Substitutions in a minibinder against an HPr domain-containing protein

The target is an HPr domain-containing protein from Planctomycetota.

Target sequence: MHETHSREVVVENEQGLHARPADLVAREAQRWESRIEFVGKAQRVDGKSILDLLTLAAEAGTHLVVEATGPDASEALDAIGSLFEHKFDLNEENTRIHTNKSKQEKQISSDSAGINTATCEGDAERNTNS

Starting binder sequence: LKPWIREFVRLVGEVAKEKNPKKIERKLRRSKNLLEGQQLTEDEFFFVADAFYELNKATNKYIRQGEKEIEELMRDLKRLYRQALRDVKRMQQ

Predicted complex (target, then binder):
């Protein structure tokens, strides 16, 4: 039995929810069993899909609602909300270093059937630490 | 050179010429579908992901604000198009 939980977030990163923060959000959402969705005005996108997140084109100052449904929905929302509150820790090197340390591998192709709606096809190649 | 990258760059150019919001949305959906089916190196992934973000951002400004920022949209898409062509040539070489 899983209720849908929701939380408002604000994109405070000056560059908006571009590839790096969207990747971080998608990867964080993928850690949780719950279904994660981001709700804008006219669209609802899969929070585990980086491409879906990028279609939001959420610029700095954009308010979004994150919905989670599942056994760990509350924890998932807390984790995702923390990313937004800390501006994805994108004070540049710090975020890239911490995020990439644990996931250096390319995992292209293998996840043939997406887990939810859209597999993040780029899972395998994230993490340019430079 | 991977053909899908060339097709993606072509779609960016088409969006840059398009004035009809519904056609823009359709082209954006096509570009998303094109990208979803590809296996990408890490560099390719971030390049395409950022280009896709900028494409959506520019067209959303146009769609939501009408024609207010159409010149800015065209400039941004032209820049993305040039970057994509340059990177595509380098990847092929």
């Amino acid at each position: 039995m899983h209720e849908t939980h929701s939380r408002e977030v604000v994109v405070e990163n000056e560059q908006g929810l571009h590839a790096r923060p969207a990747d971080l959000v998608a990867r964080e959402a993928q850690r949780w069993e719950s279904r994660i969705e981001f709700v804008g005005k006219a669209q609802r996108v899969d929070g585990k899909s980086i491409l879906d997140l990028l279609t939001l084109a959420a610029e700095a100052g954009t308010h979004l609602v994150v919905e989670a449904t599942g056994p760990d929905a509350s924890e998932a929302l807390d984790a995702i909300g923390s990313l937004f509150e800390h501006k994805f820790d994108l004070n540049e090197e710090n975020t890239r270093i911490h995020t990439n340390k644990s996931k250096q591998e390319k995992q292209i192709s293998s996840d043939s059937a997406g887990i939810n709606t859209a597999t993040c096809e780029g899972d395998a190649e994230r993490n340019t630490n430079s | 050179l991977k053909p899908w990258i060339r097709e993606f760059v072509r779609l960016v150019g088409e969006v840059a010429k398009e004035k009809n919001p519904k056609k823009i949305e359709r082209k954006l959906r096509r570009s998303k579908n094109l990208l979803e089916g590809q296996q990408l190196t890490e560099d390719e992934f971030f390049f395409v992901a950022d280009a896709f973000y900028e494409l959506n951002k520019a067209t959303n400004k146009y769609i939501r604000q009408g024609e207010k920022e159409i010149e800015e949209l065209m400039r941004d898409l032209k820049r993305l198009y040039r970057q994509a062509l340059r990177d595509v040539k380098r990847m092929q070489q």

All structures and binding effects here are computed, and would take experiments to confirm.

Does Y81->L, in the binder's fourth helix, affect binding? Prediction: it seems to, and binding improves over the starting design. Neither tyrosine nor leucine keeps a steady contact with the target here, so although the pose shifts, direct contacts do not explain the gain. This mutant becomes the baseline, the design we build on and compare against.

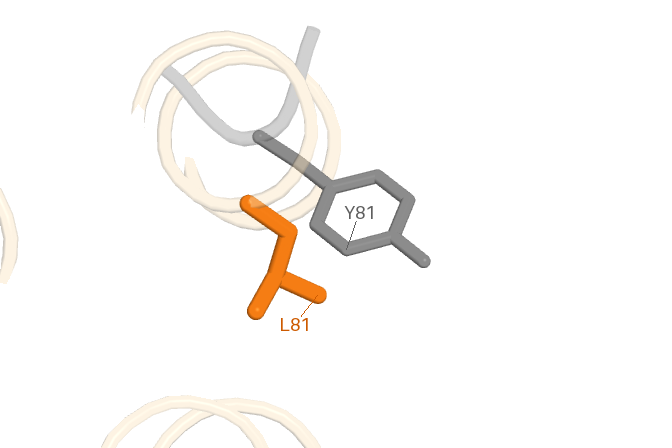
Y81->L, with the old side chain gray and the new one orange; target residues, blue in other close-ups, are too distant to be drawn. Here and below, any dashes link polar atoms that lie close in one sampled model; the discussion ignores those that don't recur across predictions.

Which bin does N60->S, in the binder's third helix, belong in: stronger, weaker or no change? Prediction: no change. The asparagine only grazes target T55, L56 and A57, and serine still grazes A57, so there is probably little to lose in this pose. The baseline keeps N60.

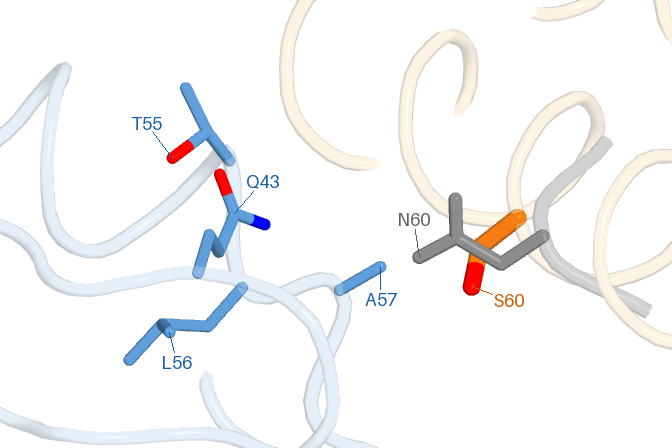
N60->S beside target Q43, T55, L56 and A57.

Is binding increased, decreased or unchanged by D50->Y, in the third helix? Prediction: decreased. Binder D50 hydrogen-bonds to target H18 and the backbone of A19, where a loop enters a helix. Tyrosine loses these bonds and merely brushes A19, which suggests that a compact carboxylate suits this site better than a bulky ring. D50 stays.

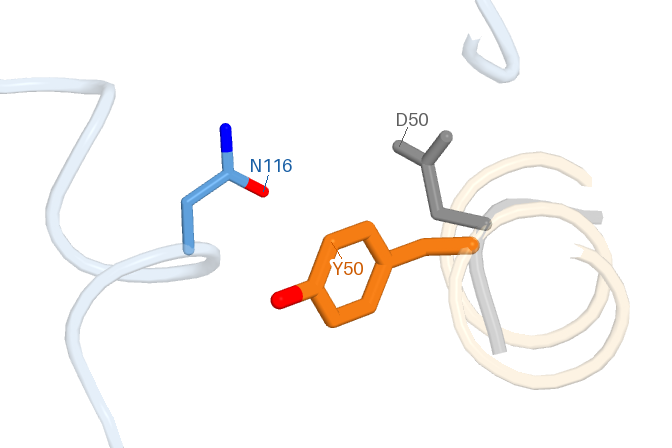
D50->Y with target N116, the old binder laid onto the new pose.

Is there any binding benefit from N60->A? Prediction: no benefit, no harm. Like serine, alanine retains only a faint contact with target A57, so the amide appears dispensable on this baseline, which stays as it is.

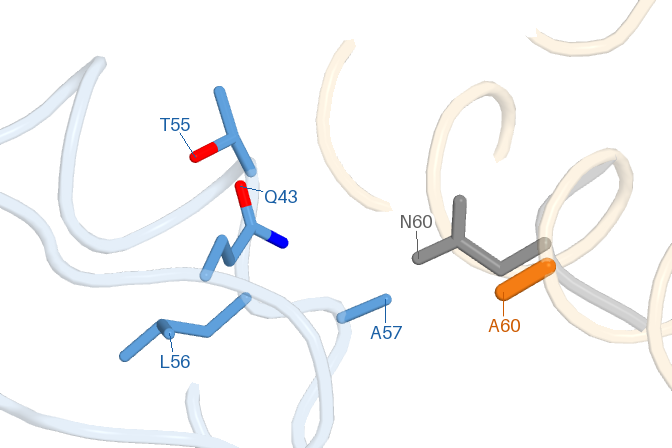
N60->A beside target Q43, T55, L56 and A57.

Do T41->Q, F52->I and Y53->L together make a better or a worse binder? Prediction: a far worse binder. In the baseline, binder F52 lies against target L51, L54 and T55. Binder Y53 nestles among target L17, H18, L54 and A57 and hydrogen-bonds to the backbones of Q15 and A58, while binder T41, in a loop, has no lasting contact. The mutant cannot be placed reliably on the target. Losing the broad aromatic faces and the tyrosine hydroxyl is a plausible cause, but we cannot single out one substitution. None is kept.

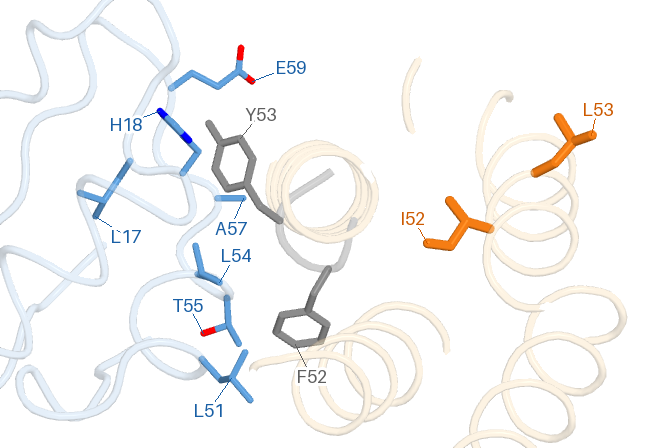
Y53->L and F52->I laid onto the earlier pose, with target L17, H18, L51, L54, T55 and A57.

How does binding shift, if at all, with R26->K, E36->I and N56->H? Prediction: it shifts upward. Binder position 26, in the second helix, makes no steady contact either way. The binder's loop residue E36 rests on target L51, close to the like charge of D52, whereas neutral isoleucine just skims L51. In the third helix, H56 lies against target T55 as N56 does. Relief of charge repulsion may help, but the pose moves and the effects cannot be separated. All three substitutions enter the baseline.

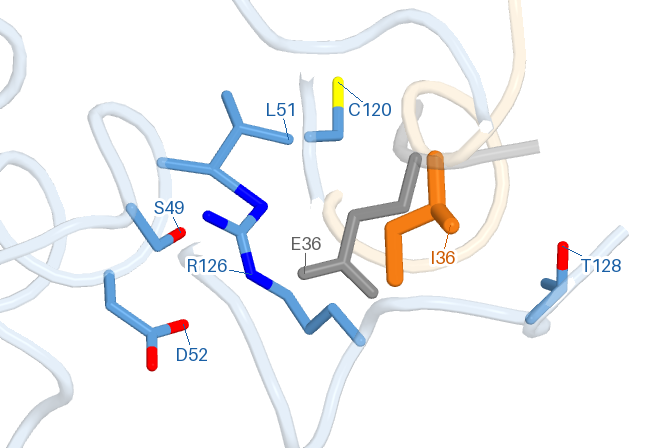
E36->I with target residues including S49, L51 and D52.

Does T41->N affect how the binder binds? Prediction: it doesn't appear to. Neither residue at this loop position engages the target steadily, which fits the outcome. We keep T41.

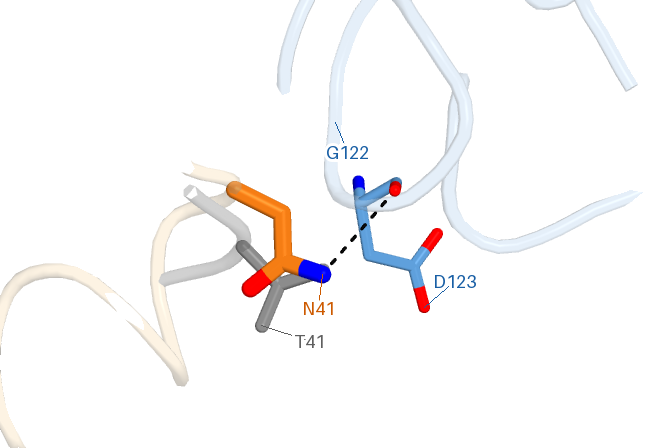
T41->N with target G122 and D123, the old binder laid onto the new pose.

Where would you sort K57->N, in the third helix: stronger, weaker or no change? Prediction: a weaker binder. Binder K57 lies along target E59. Asparagine keeps that contact and adds hydrogen bonds to E59 and the backbone of target A57, but binder Y53 loses its bond to the backbone of target Q15. That loss, or removing a positive charge beside a glutamate, may outweigh the new bonds. K57 stays.

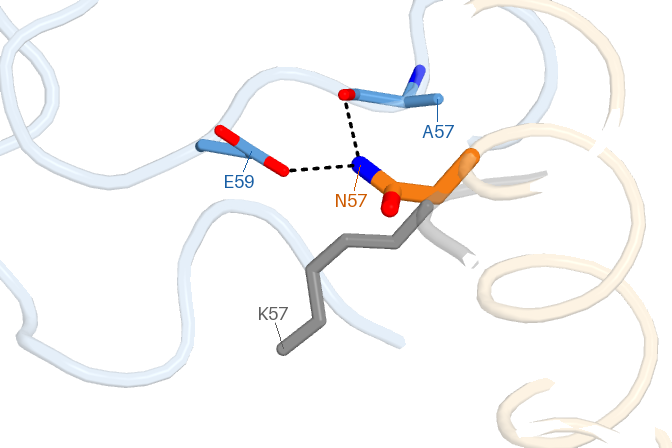
K57->N beside target A57 and E59.

Would you class binding after I36->L, D50->T and Y53->A as increased, decreased or unchanged? Prediction: decreased. Binder position 36 gives up its light touch on target L51. Threonine lacks the aspartate's hydrogen bonds to target H18 and A19, and alanine keeps only target L54 from the tyrosine's network. The binder adopts a different pose. The losses at 50 and 53 are likely contributors, though this mutant does not isolate them. The baseline stands.

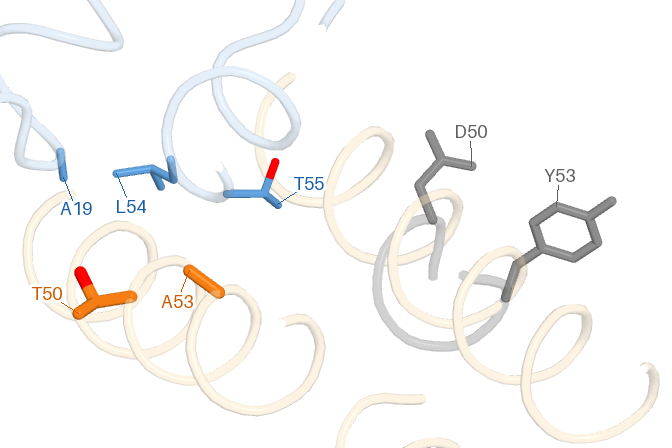
Y53->A and D50->T with target A19, L54 and T55, the old binder laid onto the new pose.

Does F46->M, in the third helix, bring any benefit? Prediction: none, it is a liability. Both side chains lie against target A19, R20 and D23, so the contact partners alone do not explain the drop. The pose shifts, and perhaps a rigid ring sits on this helical surface better than a flexible chain. We keep F46.

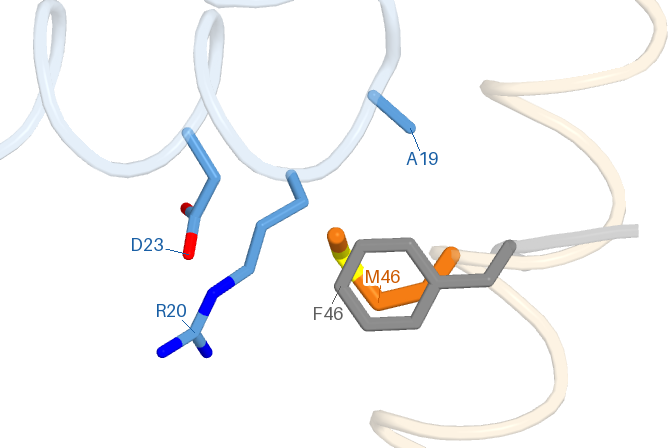
F46->M beside target A19, R20 and D23.

Is the binder better or worse with T41->Y, F46->S and N60->I? Prediction: far worse. No dependable bound arrangement emerges. In the baseline, binder T41 has no steady partner and N60 only glancing ones, while F46 covers target A19, R20 and D23. Trading that ring for a small polar serine is the natural suspect, given the methionine mutant, but the other substitutions may contribute. All are set aside.

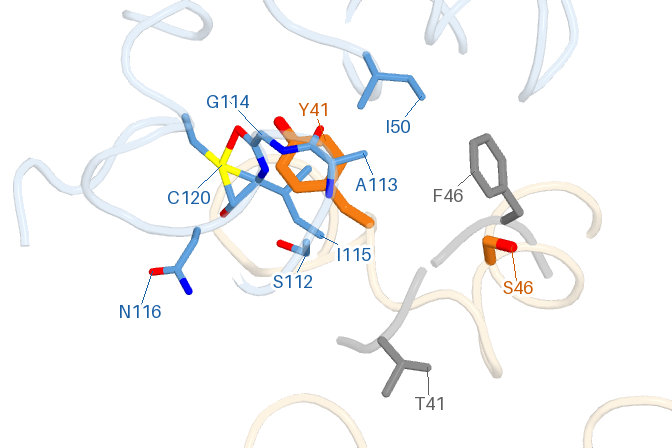
F46->S and T41->Y laid onto the earlier pose, with target I50, S112 to N116, and C120.

Which way, if any, does binding move with H56->A? Prediction: upward, by a large margin. Alanine still rests on target T55, but the binder settles differently. Binder R64 now meets target A42, and binder K78 reaches target L51 and forms a salt bridge with D52. In exchange, the salt bridges from binder K32 to target D52 and from binder K61 to target E59 disappear, and binder F52 leaves target T55. A small methyl group plausibly leaves room for a better overall fit. A56 joins the baseline.

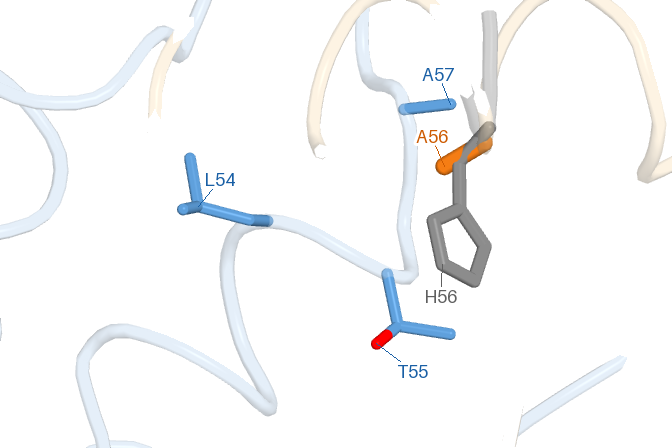
H56->A beside target L54, T55 and A57.

Does A56->N, which restores the starting residue, affect binding? Prediction: it seems to, and binding weakens greatly. Asparagine also contacts target T55, but the pose shifts. Binder N60 loses the hydrogen bond it makes to the T55 backbone in this baseline, and binder R64 and K78 stop packing against target A42 and L51, respectively. Together with histidine, this suggests that larger polar side chains fit poorly here. A56 stays.

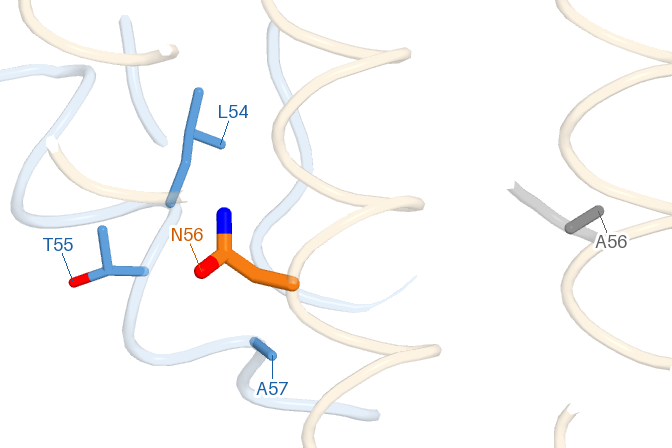
A56->N with target L54, T55 and A57, the old binder laid onto the new pose.

Stronger, weaker or no change: which fits A49->G, in the third helix? Prediction: no change. Alanine and glycine both sit at the edge of contact with target A19 and L54, so the methyl group seems to add little. The baseline retains A49.

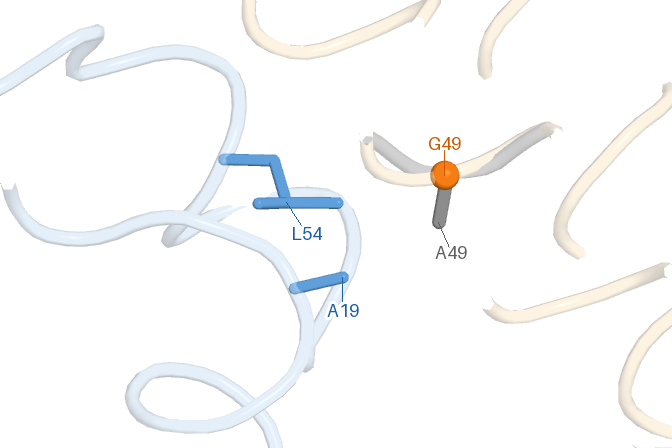
A49->G with target A19 and L54, the old binder laid onto the new pose.

Does R82->S, in the fourth helix, leave binding increased, decreased or unchanged? Prediction: essentially unchanged. Binder R82 leans on target L51 and forms a salt bridge with D52. Serine only brushes L51, while binder F52 regains target T55. The bridge may be expendable because binder K78 also pairs with D52. The baseline keeps R82.

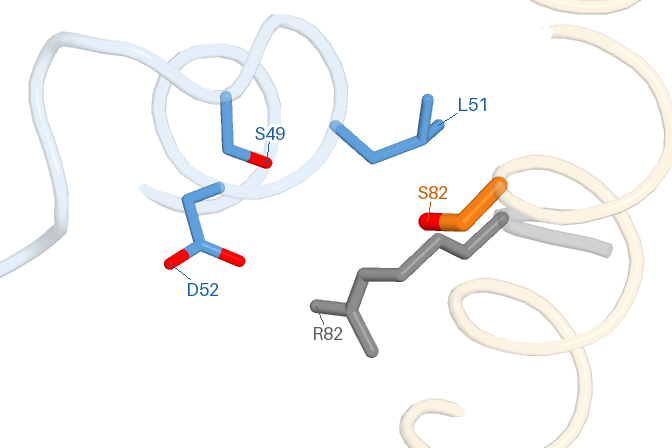
R82->S beside target S49, L51 and D52.

Is anything gained from F52->W? Prediction: no, it costs binding strength. Tryptophan keeps the phenylalanine's contact with target L54 and extends to T55, but binder A56 loses its own contact with T55, and binder Y53 its bond to the backbone of target Q15. The larger ring may be crowding its neighbors. F52 stays.

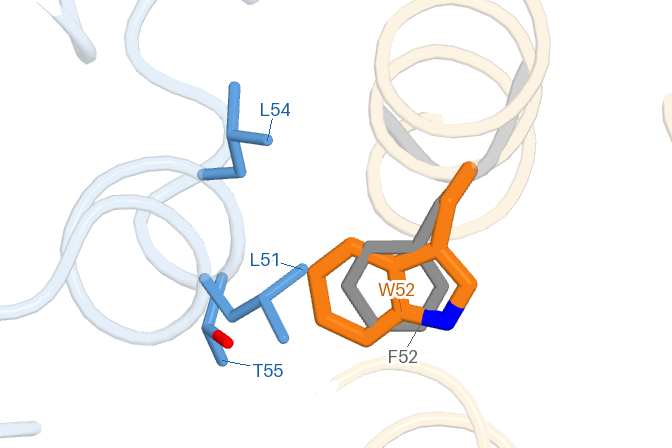
F52->W with target L51, L54 and T55, the old binder laid onto the new pose.

The best design of the series carries R26->K, E36->I, N56->A and Y81->L. It is predicted to bind far better than the start, with a confidently modeled interface.

Its sequence: LKPWIREFVRLVGEVAKEKNPKKIEKKLRRSKNLLIGQQLTEDEFFFVADAFYELAKATNKYIRQGEKEIEELMRDLKRLLRQALRDVKRMQQ

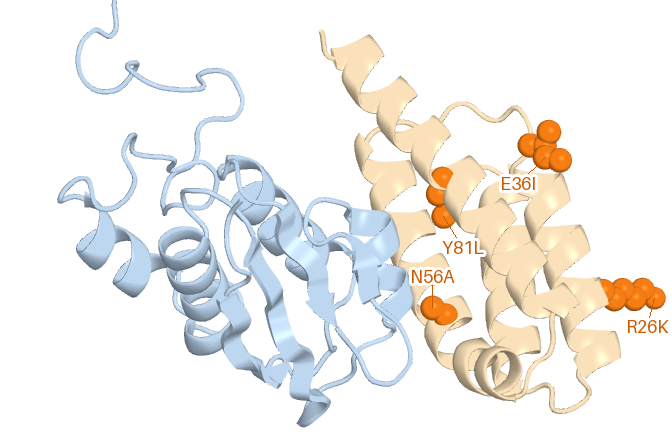
The whole final complex, with the target pale blue, the binder pale orange and the side chains that differ from the start as orange spheres.

So what does this target want? The predictions favor an interface carried by the binder's third helix. They favor phenylalanine at 46 against target A19, R20 and D23, aspartate at 50 bonding to target H18 and A19, phenylalanine at 52 on target L54, and lysine at 57 beside target E59. Tyrosine at 53 combines packing with hydrogen bonds to the target's loop backbones, though it is only replaced alongside other residues. The strongest isolated preference is for a small alanine at 56, facing target T55.

In the best model, binder K78, L81 and R82 gather around target L51, with the basic side chains pairing with D52, although R82 appears replaceable. The predictions also tolerate asparagine at binder position 41 and glycine at 49. Small residues are tolerated at 60, but are tested only before N60 gains its hydrogen bond.

The predictions argue against histidine or asparagine at binder position 56, bulkier side chains at 50 or 52, trading K57 for asparagine, removing the interface's aromatic rings and, more tentatively, placing a negative charge near target D52.